# Side-chain replacements in a minibinder for a NIPSNAP domain-containing protein

The target is a NIPSNAP domain-containing protein from an Actinomycetota bacterium.

Target sequence: MGKRVFVNYYFRVKFGQGVKASKYFEEIKAEALKLGISDVHMGTVEIGSNALSTYFSLIFEDADAFGRQWGGGSEYQVKSADWKALFKRISEEPSQVYERVGADLIYEQ

Starting binder sequence: SLADVLTVGERKKMREFMQKDYGLSPLQAINALLDLLEVMADPDATPESTAKALERIARPYQEANAQ

In silico complex, binder last:
Amino acid sequence: MGKRVFVNYYFRVKFGQGVKASKYFEEIKAEALKLGISDVHMGTVEIGSNALSTYFSLIFEDADAFGRQWGGGSEYQVKSADWKALFKRISEEPSQVYERVGADLIYEQ
Amino acid sequence: SLADVLTVGERKKMREFMQKDYGLSPLQAINALLDLLEVMADPDATPESTAKALERIARPYQEANAQ
Repeated sequence: MGKRVFVNYYFRVKFGQGVKASKYFEEIKAEALKLGISDVHMGTVEIGSNALSTYFSLIFEDADAFGRQWGGGSEYQVKSADWKALFKRISEEPSQVYERVGADLIYEQ
Repeated sequence: SLADVLTVGERKKMREFMQKDYGLSPLQAINALLDLLEVMADPDATPESTAKALERIARPYQEANAQ
């Protein structure tokens, strides 16, 4: 039984940018799965400080898998070139399309 | 705030309507609703202008889905 690790990002899609956002989100999900993680969950926050945001959860099967692929605690410490590129795409490039409003790193108990 | 424009239940009904009547995917309906809430929050918004805005908001998604 492995305890999973979740890397979560929360985005608010900018007005009029929904078509681009949808394409980005599908591409990001496909790219993350190609890197061999357990899953990617996407959803909408209905209530709370991040209400009306779209979130991604990148799901690693355990801490060893997370360490092998992610390599660090911050987005700028990612060791894998493929993860660094994806991380940059998720967090940095699409400022005209959506705005990151939150992030979490969660270890399953 | 935009979260106060419609209740959780009303947002769900509107997303379902967009999926059913405009053929939007669940994710597309989420993003379309966000735009619609901004329109509805405008103090000058009317039911008529809101309905027309929904048509305009949905159109790019419908065009993308047709390709």

All structures here are computed, as is every judgement of whether binding rises, falls or holds; nothing was measured.

## L2G

Q: Does L2G affect how the binder binds the target?

A: It seems to: predicted binding weakens. Binder Leu2, in the opening loop, only grazes target Leu52, as does glycine. However, binder Leu34 loses contact with target Val13, and binder Leu37 with target Leu52. Glycine's flexibility may unsettle this packing, so the starting design remains the parent sequence.

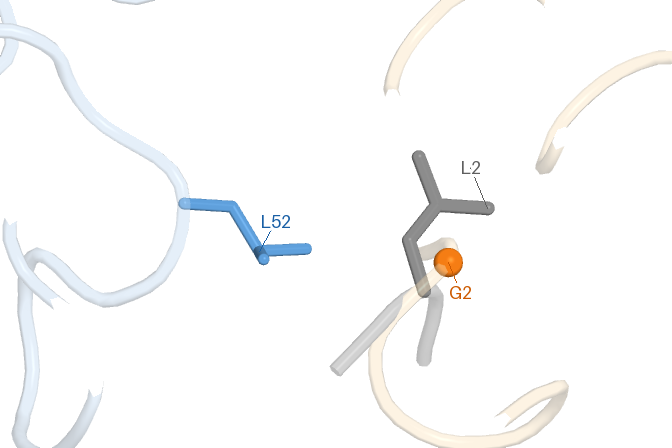
L2G near target Leu52, with the old side chain gray, the new one orange and target residues blue. Each close-up shows one of several predicted models, with close polar atoms joined by dashes; the text counts only contacts that most of the models share.

## D35P

Q: Would the D35P mutant bind less well than the parent sequence?

A: Yes, far less well, the prediction suggests. Asp35, in binder helix 2, rests against target Phe15 and hydrogen-bonds to the backbone of target Gly16. With proline, no reliable bound arrangement emerges. Proline cannot offer that side-chain bond and may also distort the helix.

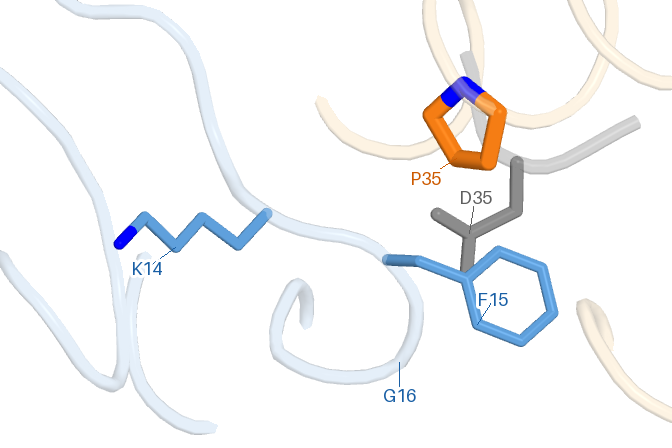
D35P beside target Lys14, Phe15 and Gly16.

## D35S

Q: How does D35S look for binding?

A: Very poor; predicted binding deteriorates sharply, and the binder cannot be placed with confidence. Serine is polar but short and uncharged, so it may be unable to reproduce aspartate's bond to target Gly16.

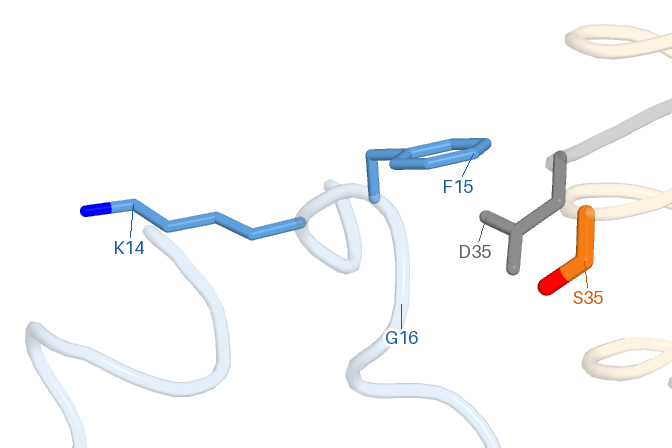
D35S with target Lys14, Phe15 and Gly16.

## L34N

Q: Would L34N likely compromise the binder's hold on the target?

A: Unlikely; the hold is predicted to tighten. Leu34, in binder helix 2, lies against target Arg12, Val13 and Leu52. Asparagine trades that packing for a hydrogen bond to the Leu52 backbone. Binder Leu27 also gains contact with target Met42, and binder Ile30 with target Gly43. The amide probably satisfies a backbone group that leucine could not, seating the helix better. L34N joins the parent sequence.

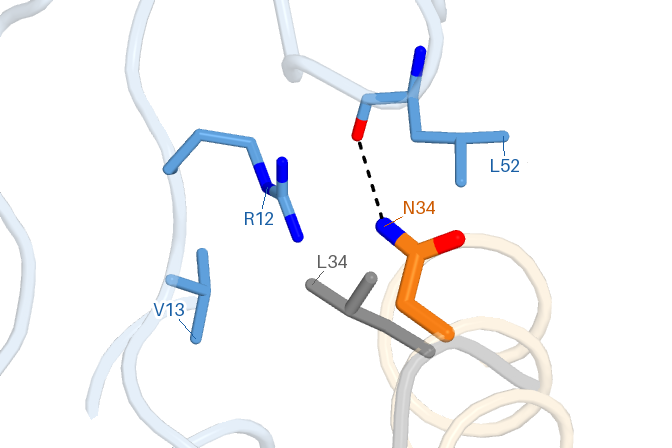
L34N among target Arg12, Val13 and Leu52.

## R56E

Q: Would R56E tighten or loosen the grip on the target?

A: Neither, according to the prediction. Position 56, in binder helix 3, makes no lasting target contact as arginine or glutamate, which probably explains why reversing its charge matters so little. The parent sequence keeps Arg56.

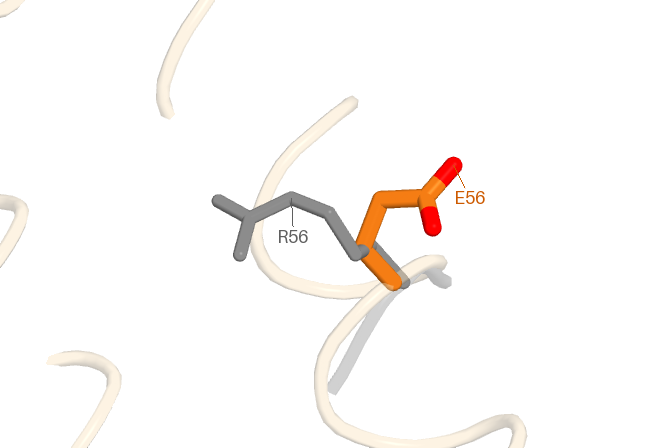
R56E, with no target residue near enough to be drawn.

## N31F

Q: Does N31F damage binding to the target?

A: It doesn't; computed binding improves. Asn31, in binder helix 2, touches target Gly18 and hydrogen-bonds to target Ser22. Phenylalanine gives up the bond but nestles among target Val13, Gly18, Ala21, Ser22, Phe25 and Thr54. Its ring appears to fill a largely nonpolar pocket that asparagine left mostly empty. The parent sequence now carries L34N/N31F.

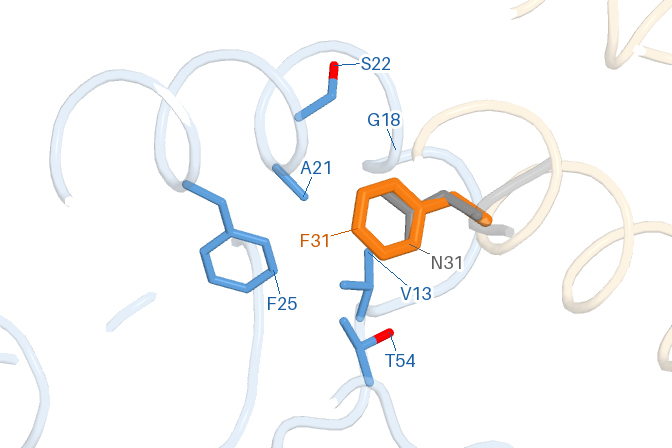
N31F among target Val13, Gly18, Ala21, Ser22, Phe25 and Thr54.

## P60Y

Q: Does P60Y change how well the binder binds?

A: It seems to: modelled binding weakens. Pro60, in binder helix 3, just brushes target Val19. Tyrosine packs against Val19 and hydrogen-bonds to the target Gly16 backbone, while binder Ala64 also reaches Val19. These added contacts do not explain the decline, and Pro60 stays.

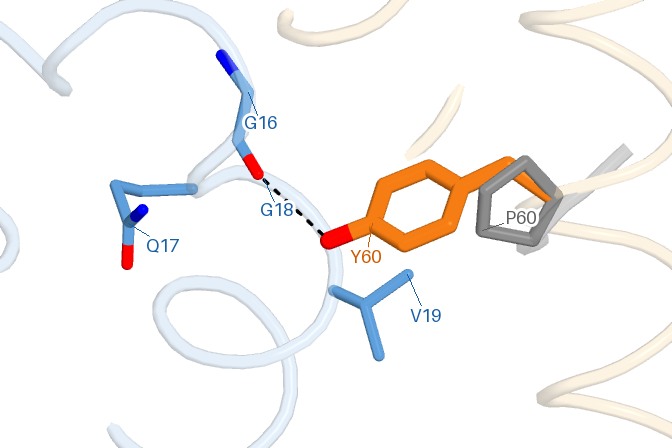
P60Y near target Gly16, Gln17, Gly18 and Val19.

## R11Y

Q: Would the R11Y mutant bind less well than the parent sequence?

A: Yes, it is predicted to bind far less well. Arg11, in binder helix 1, forms a salt bridge with target Glu46, hydrogen-bonds to its backbone and leans on target Leu52. Tyrosine touches both residues but makes neither polar link. Binder Val8 also loses target Glu46 and Ile47, and binder Leu37 loses target Leu52. Bulk alone seems a poor substitute for arginine's charge and hydrogen bonding.

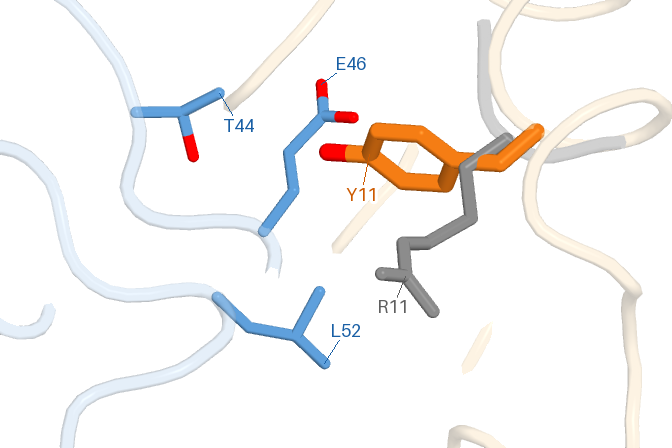
R11Y with target Thr44, Glu46 and Leu52.

## E38D

Q: How does E38D look for binding?

A: Unremarkable, with predicted binding about unchanged. Glu38, in binder helix 2, sits against target Phe15, and the shorter aspartate still reaches it. Length seems to matter little here, and the parent sequence retains Glu38.

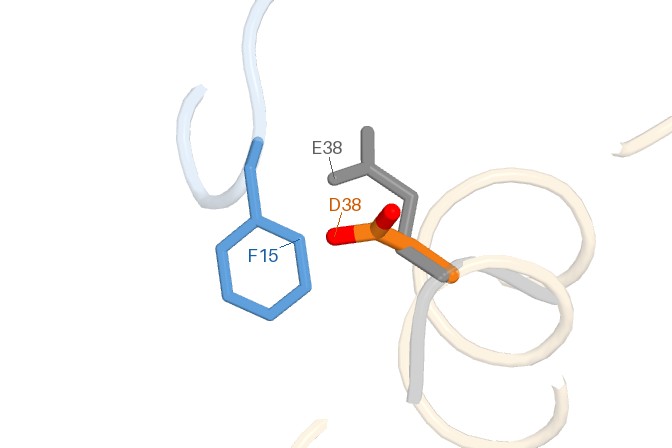
E38D beside target Phe15.

## D35I

Q: Would D35I likely compromise the binder's hold?

A: Yes, severely, in the prediction, which yields no dependable binding geometry. Isoleucine might seem a good neighbor for target Phe15, but its nonpolar side chain cannot replace aspartate's hydrogen bond to target Gly16.

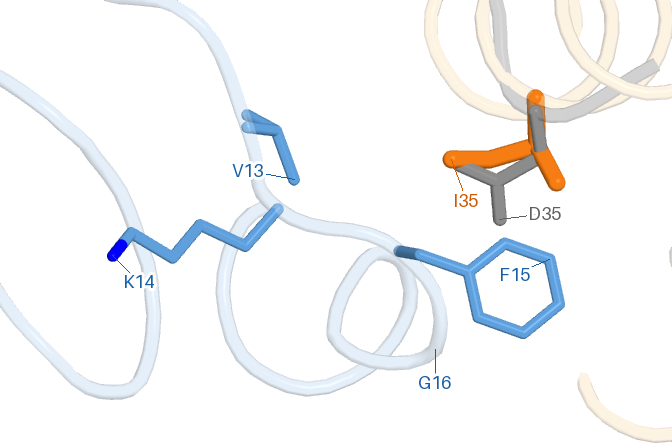
D35I near target Val13, Lys14, Phe15 and Gly16.

## D35Y

Q: Would D35Y tighten or loosen the grip?

A: Loosen it greatly, as modelled. Tyrosine still meets target Phe15, but the bond to target Gly16 disappears and binder Val39 loses contact with Phe15. This target loop seems to need a well-placed polar group more than an aromatic partner.

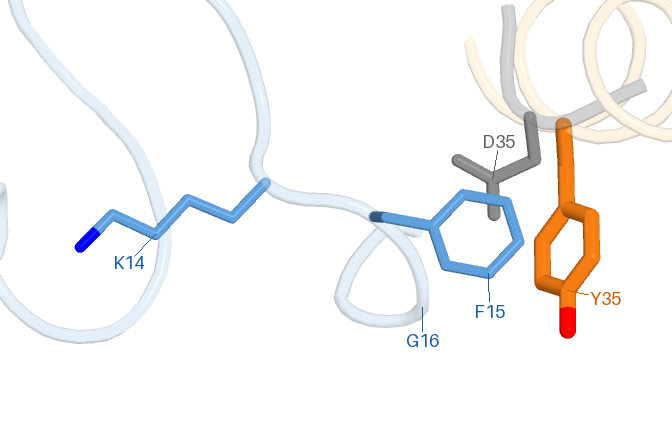
D35Y against target Lys14, Phe15 and Gly16.

## R15L

Q: Does R15L damage binding to the target?

A: It does; predicted binding suffers badly. Arg15, in binder helix 1, forms a second salt bridge with target Glu46. Leucine has no stable target contact, and binder Val8 slips off Glu46 too. Even with binder Arg11 present, this glutamate apparently needs its other positive partner.

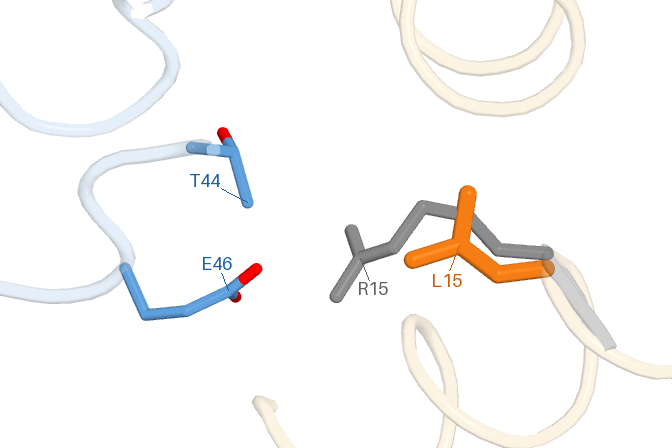
R15L near target Thr44 and Glu46.

## D35N

Q: Does D35N affect how the binder binds?

A: It seems to: computed binding weakens, though less than with proline, serine, isoleucine or tyrosine. Asparagine preserves both the contact with target Phe15 and the bond to target Gly16, but binder Val39 loses Phe15. Matching aspartate's shape and bond probably limits the harm, while the remaining loss suggests that the negative charge helps too. Asp35 stays.

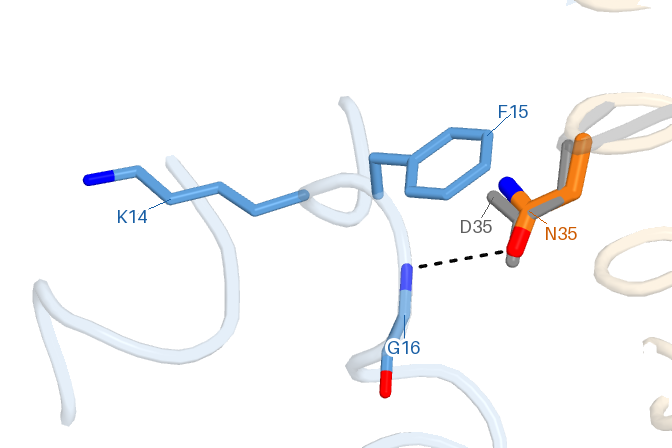
D35N beside target Lys14, Phe15 and Gly16.

## P60K

Q: Would the P60K mutant bind less well than the parent sequence?

A: No, it is expected to bind about as well. Like proline, lysine only skims target Val19. Proline therefore seems inessential at this peripheral position, although the replacement offers no gain and is not adopted.

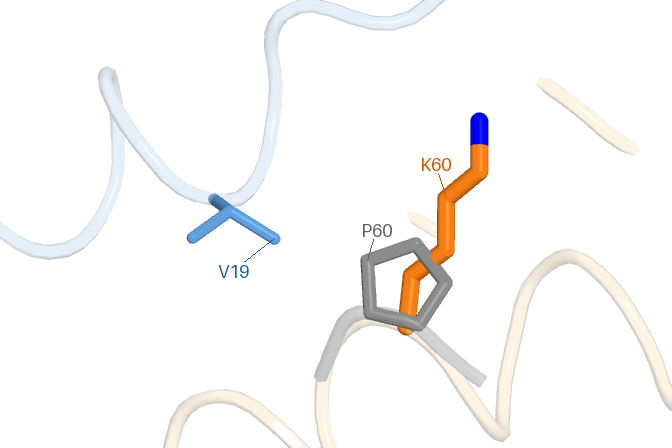
P60K near target Val19.

## E38Q

Q: How does E38Q look for binding?

A: Unremarkable; modelled binding stays about level. Glutamine lies against target Phe15 just as glutamate and aspartate do, suggesting that this contact does not depend on charge. The parent sequence is unchanged.

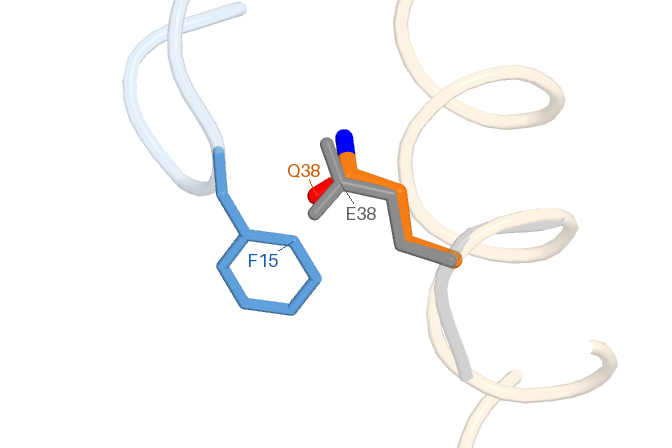
E38Q beside target Phe15.

## L27Y

Q: Would L27Y likely compromise the hold on the target?

A: Yes, the hold is predicted to weaken. In the parent sequence, Leu27 of binder helix 2 fits against target Ser22, Phe25 and Met42. Tyrosine keeps only Met42, perhaps because its long, rigid side chain cannot settle into the same space. Leu27 stays.

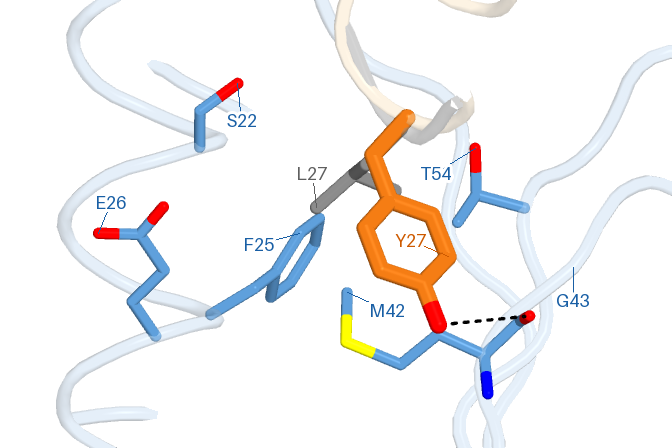
L27Y among target Ser22, Phe25, Glu26, Met42, Gly43 and Thr54.

## R11E

Q: Would R11E tighten or loosen the grip?

A: Loosen it greatly, the prediction indicates. Arginine's salt bridge and backbone bond to target Glu46 and its packing with target Leu52 all vanish, and binder Val8 loses target Ile47. Glutamate instead puts a negative charge close to Glu46. Repulsion probably contributes, but the neutral tyrosine also fares far worse, so losing arginine's polar links may be enough.

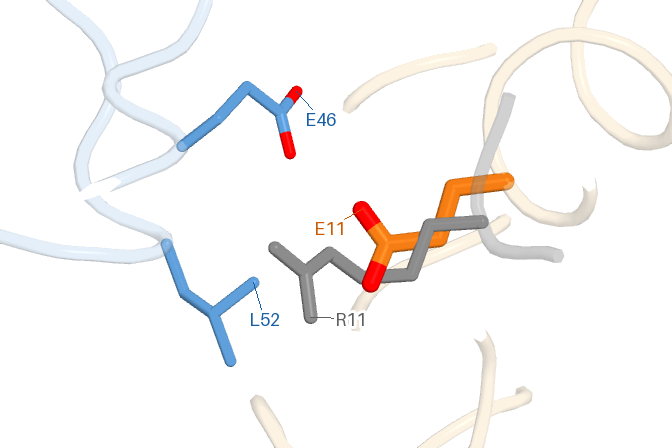
R11E near target Glu46 and Leu52.

## The final design

The best design overall carries L34N/N31F. It is predicted to bind far better than the starting design, and its interface is modelled with confidence.

Final binder sequence: SLADVLTVGERKKMREFMQKDYGLSPLQAIFALNDLLEVMADPDATPESTAKALERIARPYQEANAQ

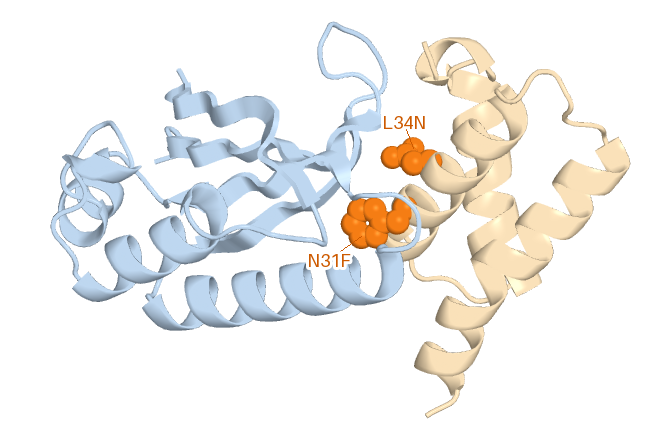
The final complex, with the target pale blue, the binder pale orange and the side chains that differ from the start as orange spheres.

## What this target wants from a binder

The predictions favor a binder whose helix 2 combines close packing with bonds to the target backbone. Phe31 fills the pocket around target Val13, Ala21 and Phe25, and Leu27 fits beside it better than tyrosine does. At position 34, asparagine bonding to the target Leu52 backbone outperforms leucine. Position 35 favors aspartate, bonded to target Gly16: every replacement tried lowers predicted binding, asparagine least.

In helix 1, the predictions favor arginine at both 11 and 15, paired with target Glu46. Binder Ala3, Val8, Ile30, Leu37, Val39 and Tyr61 supply further packing, though none was varied. Positions 38 and 56 tolerate the replacements tried, and position 60 accepts lysine.

The predictions argue against removing either arginine from Glu46, replacing Asp35, putting glycine at position 2, or placing tyrosine at 27 or 60, even where it adds contacts.